# Side-chain replacements in a minibinder against a bacterial coiled coil protein

The target is a bacterial coiled coil domain-containing protein.

Target sequence: MTDQNDKLKSLLERLETERDELKVKLGLAKLEAREEWQELEEKIQGLRGRLNRLKDEAGDAGSDVGAAFDLVADEVKQGFERIRKLF

Starting binder sequence: MSEREREEFEEDILTLYIALEALLRGLRALAGVIEGDEEAAEEAARRFRELIAETKPLATPRGRRFLDKMAREFEEDYEDFKEKARAQ

The predicted pose of the binder on its target:
Amino acid sequence: MTDQNDKLKSLLERLETERDELKVKLGLAKLEAREEWQELEEKIQGLRGRLNRLKDEAGDAGSDVGAAFDLVADEVKQGFERIRKLF
Amino acid sequence: MSEREREEFEEDILTLYIALEALLRGLRALAGVIEGDEEAAEEAARRFRELIAETKPLATPRGRRFLDKMAREFEEDYEDFKEKARAQ
């Protein structure tokens, strides 16, 4: 585990302690906005699942990591645009 | 996939999670503009920018490109919302 990885995990942990209160303050208690946000989180978690499967494969597997990231990143962007429009 | 490549991909995943946290602050800034609360809007925008700045040195080149794109789009939206609020 790299120094960068440890620092990113620590940063994320700090942010997670504030997440639910911030969502409430933003009015993301509305069902539509909450469901869209949950979908974004699930897309990122799916990407982690792809990583785990790739590490279990032998041979030539695993060259499409960049494409998988780009796909999920684009879906995150599009999901945020939908949430933004609810405001 | 090599061990280094796996570590970089994990860093990319963490960067995406942090980007979601940053986007919550960006959304708060846009909401502040709509509410007419300039201080709250600017404080949220400042926190968004700080989080981006803190994350980029830790991110992979791929993650940094995403963060830069996301930040540019936020700044465009923020200025657009402020301009529309002044027109009303």

All structures here are computed rather than measured, and each change in binding reflects how a prediction model scores that variant's interface.

## 1. Leu24Tyr and Arg62Trp

How does the starting design fare with new aromatic side chains on helices 1 and 3?

Computed binding goes down sharply. Originally, binder Leu24 rests against target Trp37 and binder Arg62 against target Phe69. The candidate cannot be placed reliably on the target, and this pairing alone cannot assign blame. The start remains the incumbent.

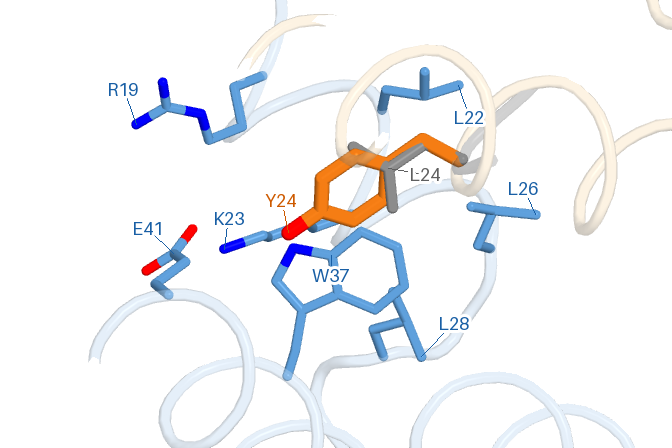
Leu24Tyr is overlaid on the earlier pose near target Leu22 and Trp37, with the old side chain gray, the new one orange and target residues blue. Dashes in these pictures mark polar contacts in a single prediction; only those that persist from model to model count as bonds in the text.

## 2. Arg62Trp

What happens with Arg62Trp alone?

It scores far below the incumbent. Again no dependable binding pose emerges, so this replacement is damaging by itself. A rigid indole may not fit beside target Phe69 as flexible arginine does.

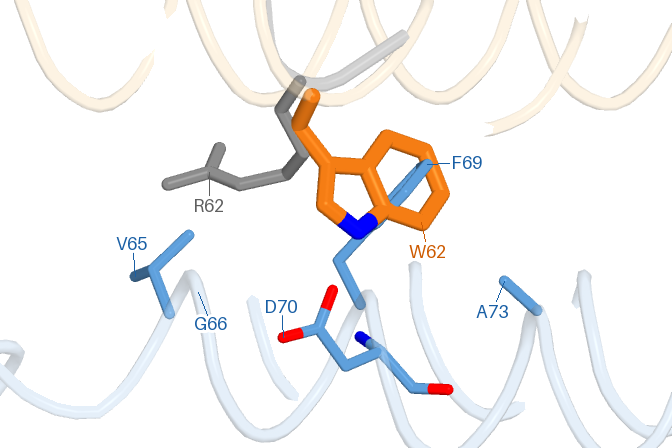
Arg62Trp is overlaid on the earlier pose near target Val65 and Phe69.

## 3. Glu11Ala

What comes of trimming this helix 1 glutamate to alanine?

The result is a predicted gain, making this the incumbent. Glutamate hydrogen-bonds to target Thr2 and lies against Asn5 and Leu8, two residues that alanine only grazes. However, the backbone of binder Glu7 gains a hydrogen bond to target Asn5, suggesting that a small side chain lets the helices settle together.

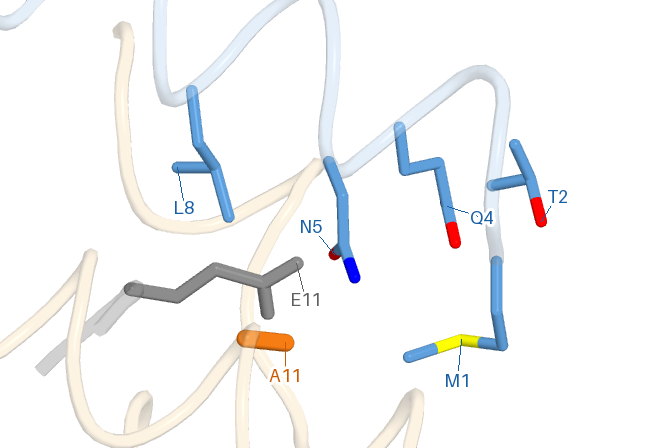
Glu11Ala is shown beside target Thr2, Asn5 and Leu8.

## 4. Leu27Ala

How does alanine compare with leucine farther along helix 1?

The candidate is a better predicted binder, and Leu27Ala is kept. Leucine contacts target Leu40, Gly79, Phe80 and Ile83, whereas alanine only brushes this patch. Binder Leu23 now reaches target Ile44, and binder Asp80 pairs with target Arg84. Less bulk may let neighbors fit better, although contacts with target Leu54 and Lys55 disappear.

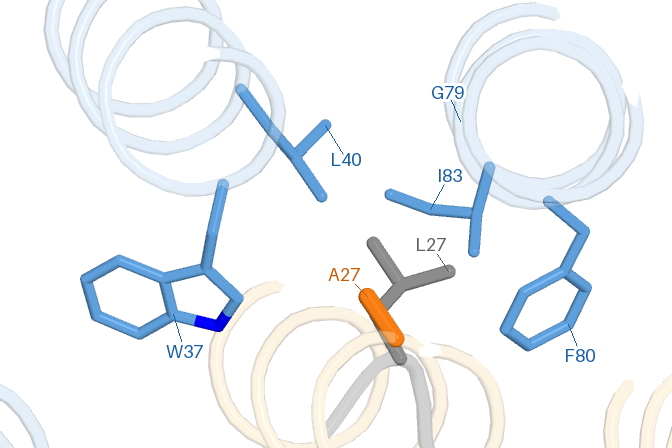
Leu27Ala faces target Trp37, Leu40, Phe80 and Ile83.

## 5. Thr55Asn

What does exchanging one polar residue for another on helix 2 do?

It brings a large predicted loss. Threonine only lightly touches target Leu8 and Leu11, yet the asparagine candidate has no reliable pose. Such sparse contacts do not explain the size of the drop.

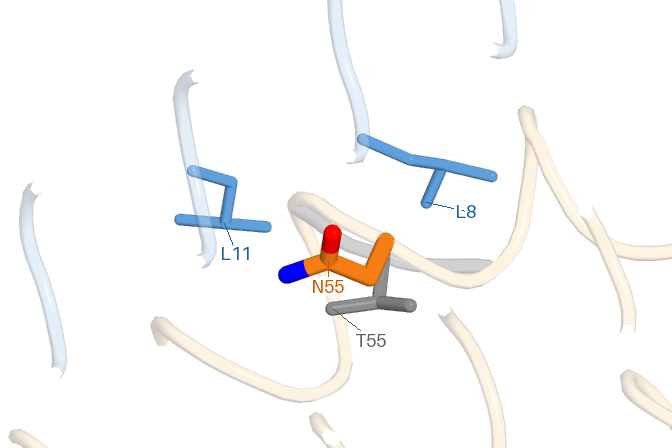
Thr55Asn is overlaid on the earlier pose beside target Leu8 and Leu11.

## 6. Asp12Tyr and Leu16Tyr

How do two tyrosines a turn apart on helix 1 perform?

The candidate is far inferior by the score. In the incumbent, Asp12 meets target Val65 and Phe69, while binder Leu16 nestles among target Leu51, Ala68, Phe69 and Val72. With the tyrosines, placement becomes uncertain. Crowding is plausible, but either replacement could be responsible.

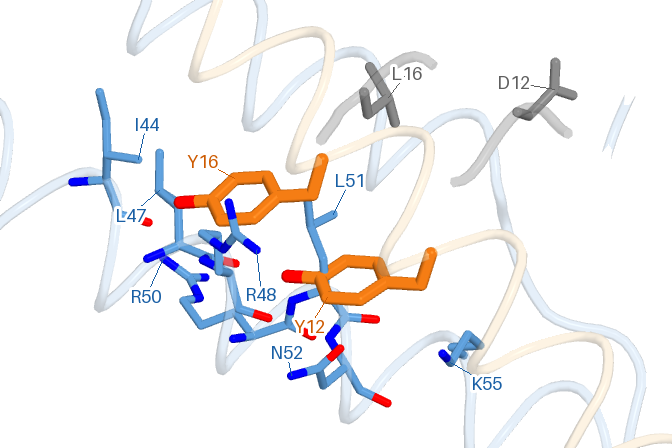
Leu16Tyr and Asp12Tyr are overlaid on the earlier pose, with target Leu47, Leu51 and Lys55 drawn.

## 7. Ile13Pro and Glu43Leu

What follows from proline on helix 1 together with leucine on helix 2?

Computed binding falls steeply. Binder Ile13 skims target Lys55 and Ala68, and binder Glu43 has no consistent partner, yet the candidate lacks a trustworthy pose. Proline interrupts helical hydrogen bonding and could distort the binder, though its effect is not isolated here.

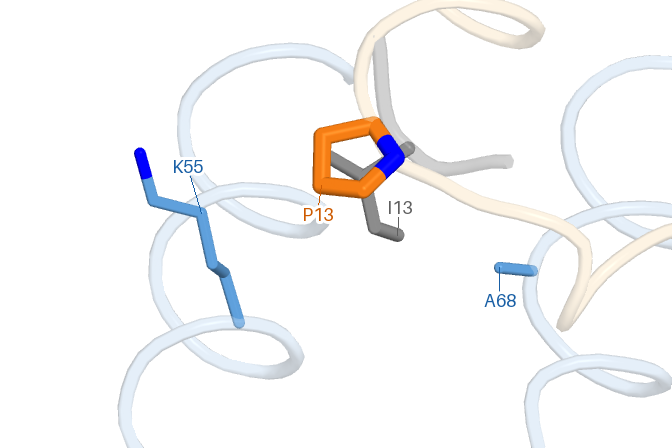
Ile13Pro is overlaid on the earlier pose near target Lys55 and Ala68.

## 8. Gly63Ile

What if this helix 3 glycine acquires a branched side chain?

The candidate is a much poorer predicted binder. Isoleucine presses against target Phe69, which glycine hardly reaches, and the binder shifts. Its Phe9 leaves target Lys55 and Ala58 for other partners, and its Glu10 loses a hydrogen bond to target Asn5. The added bulk seems to displace a better arrangement.

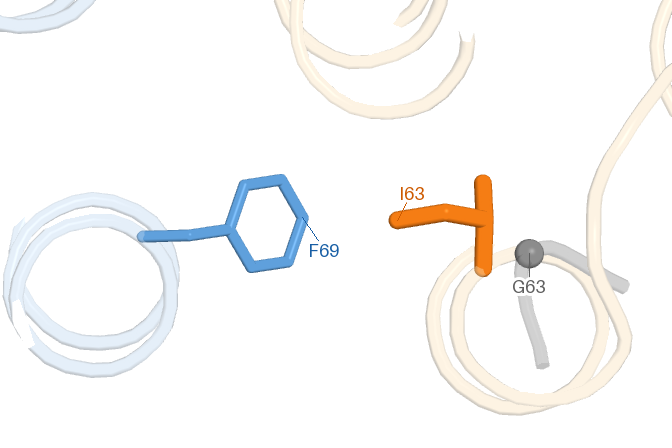
Gly63Ile is shown next to target Phe69.

## 9. Glu21Val

How does removing a charge midway along helix 1 affect the design?

Computed binding is essentially unchanged, so the incumbent stays. Valine gives up glutamate's salt bridges to target Arg19 and Arg48 but still lies against target Leu15 and Arg19. Those bridges may add little once the cost of taking charges out of water is paid.

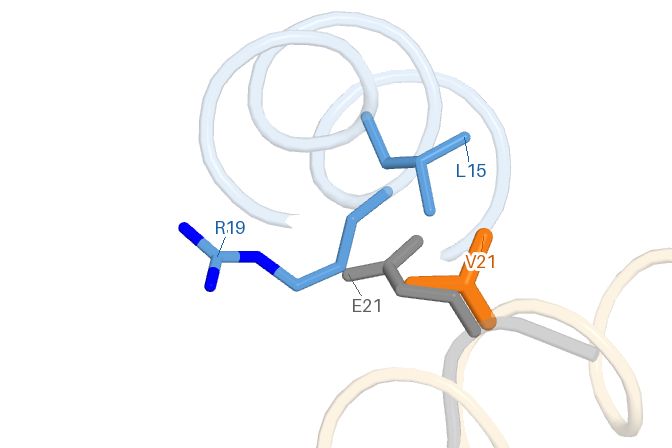
Glu21Val appears beside target Leu15 and Arg19, with the old binder overlaid on the new pose.

## 10. Glu43Ile

What is the effect of isoleucine at this helix 2 position?

The candidate scores about level with the incumbent and is not kept. Neither side chain touches the target consistently, so the added hydrophobic surface probably has nothing to bury itself against.

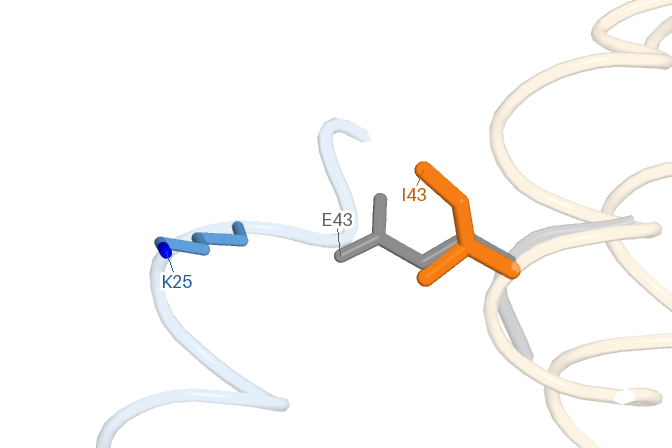
Glu43Ile is shown with target Lys25.

## 11. Arg28Val and Glu43Arg

What happens when helix 1 loses an arginine and helix 2 gains one?

There is no clear predicted gain or loss, and the incumbent stands. Binder Arg28 lies along target Leu22 and Leu26, while valine meets target Trp37 instead. Binder Arg43 sits near the similarly charged target Lys25. The two effects could be small or could cancel.

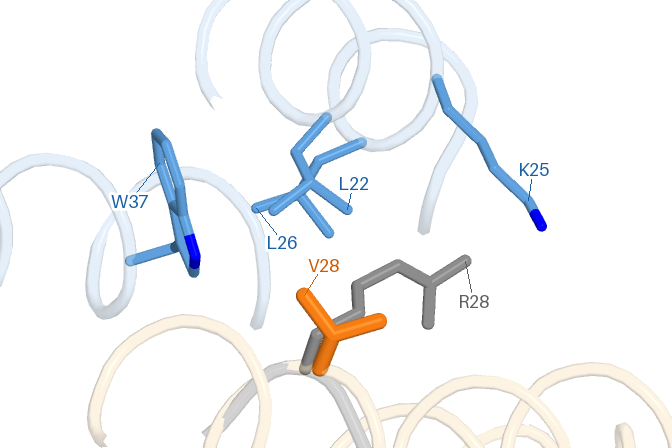
Arg28Val is shown among target Leu22, Leu26 and Trp37.

## 12. Ala31Phe

How does an aromatic ring near the end of helix 1 fare?

Computed binding goes up greatly, and the candidate becomes the incumbent. Alanine scarcely reaches target Ala33 and Ile83. Phenylalanine packs against both, along with target Leu28, Glu36, Trp37 and Leu86. The ring appears to fill a largely hydrophobic hollow between target helices that alanine leaves empty.

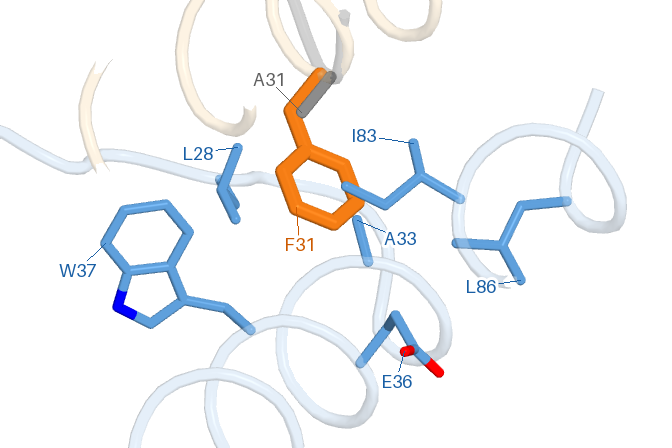
Ala31Phe is shown with target Ala33, Trp37, Ile83 and Leu86.

## 13. Arg25Lys and Asp77Val

What results from lysine on helix 1 combined with valine on helix 3?

The candidate scores above the incumbent, and both replacements carry forward. Lysine preserves arginine's salt bridge to target Glu18, while valine trades aspartate's salt bridge with target Arg84 for packing against it. The backbone of binder Ile34 also gains a hydrogen bond to target Lys30. Neither replacement can be credited separately.

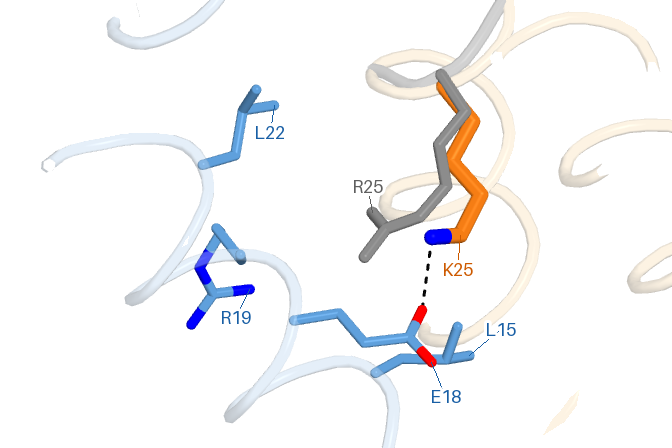
Arg25Lys is shown near target Glu18, Arg19 and Leu22.

## 14. Leu16Val

Does it matter if this helix 1 leucine is shortened to valine?

The predicted loss is large. Both side chains contact target Leu51, Ala68, Phe69 and Val72, so the partners alone do not explain it. Valine may fill the space less snugly and is less suited to a helix. Nearby, binder Ile13 loses touch with target Leu54.

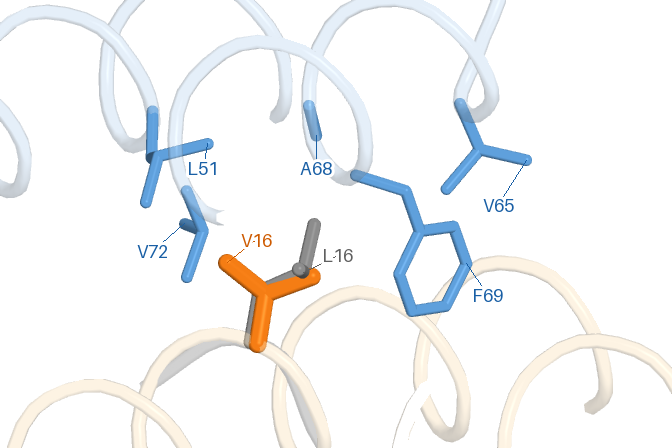
Leu16Val sits among target Leu51, Ala68, Phe69 and Val72.

## 15. Asp12Ser and Glu54Asp

How do shorter polar side chains on helices 1 and 2 compare?

The candidate is inferior by the score. Serine keeps aspartate's contact with target Phe69 but loses target Val65. At binder position 54, aspartate forfeits the salt bridge to target Arg14 and most contact with target Leu11. Reduced reach at either site could account for the decline.

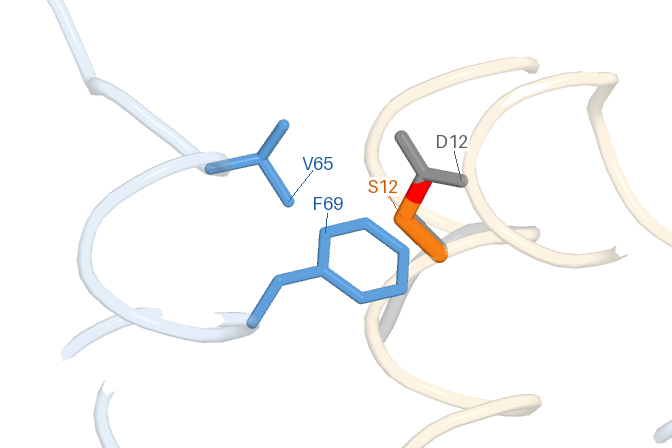
Asp12Ser is shown beside target Val65 and Phe69.

## 16. Ala27Gln

What does glutamine do at position 27 of helix 1?

Computed binding goes down. The incumbent's alanine rests against target Trp37. Glutamine instead contacts target Leu40 and Phe80 and hydrogen-bonds to the backbone of target Gly79, while binder Leu23 loses its hold on target Leu40. As with leucine here, extra direct contacts seem to come at the neighbors' expense.

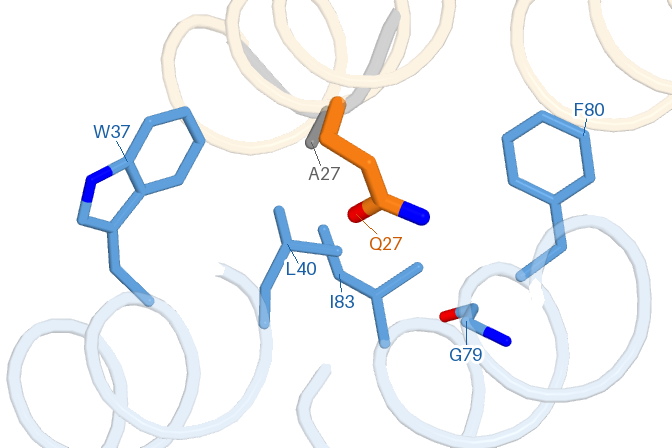
Ala27Gln faces target Trp37, Leu40, Gly79 and Phe80.

## 17. Leu14Ser

How does serine serve in place of this helix 1 leucine?

The candidate is a poorer predicted binder and is set aside. Leucine spans target Leu8 and Lys9, whereas serine reaches only Leu8. Binder Ile18 also loses contact with that target leucine. A small polar group probably covers this nonpolar surface less well.

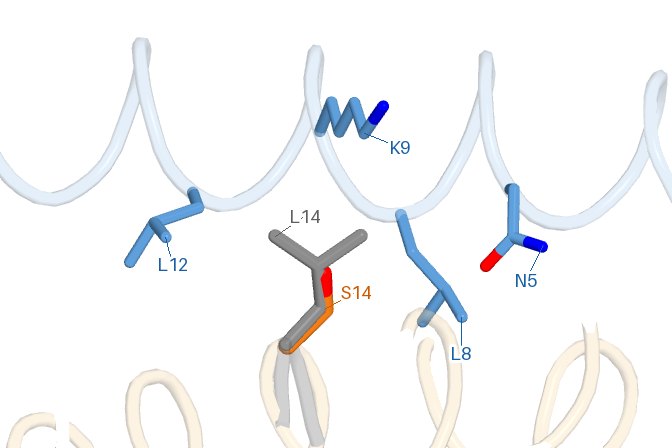
Leu14Ser is shown near target Asn5, Leu8, Lys9 and Leu12.

## What the target wants from a binder

The best design is candidate 13, which carries Glu11Ala, Arg25Lys, Leu27Ala, Ala31Phe and Asp77Val. It scores far above the start and has a confidently predicted interface.

Final binder sequence: MSEREREEFEADILTLYIALEALLKGARALFGVIEGDEEAAEEAARRFRELIAETKPLATPRGRRFLDKMAREFEEVYEDFKEKARAQ

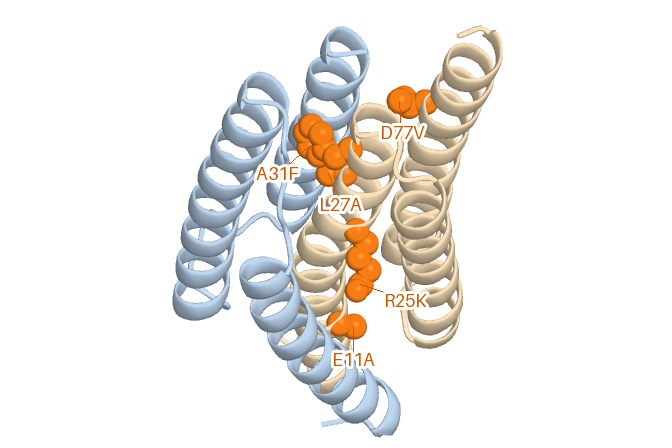
The final complex shows the target in pale blue and the binder in pale orange, with side chains that differ from the start as orange spheres.

The predictions favor a long, mostly hydrophobic face on binder helix 1, with each side chain sized to its site. They prefer phenylalanine at 31 against target Trp37 and Ile83, leucine at 16 against target Leu51 and Val72, and leucine at 14 against target Leu8. At binder positions 11 and 27, alanine outscores the larger residues tried.

The other helices support this face: binder Glu54 meets target Leu11 and Arg14, binder Arg62 and Phe66 meet target Phe69, and binder Val77 and Phe81 meet target Arg84. In the binder, Lys25 with Val77 is favored as a pair, as is keeping Asp12 with Glu54, while the charges at 21 and 43 appear dispensable.

The predictions disfavor tryptophan at binder position 62, isoleucine at 63, asparagine at 55, valine at 16 and serine at 14. Proline at 13 and tyrosines at 12 and 16 also warrant caution, although they appear only in combined replacements.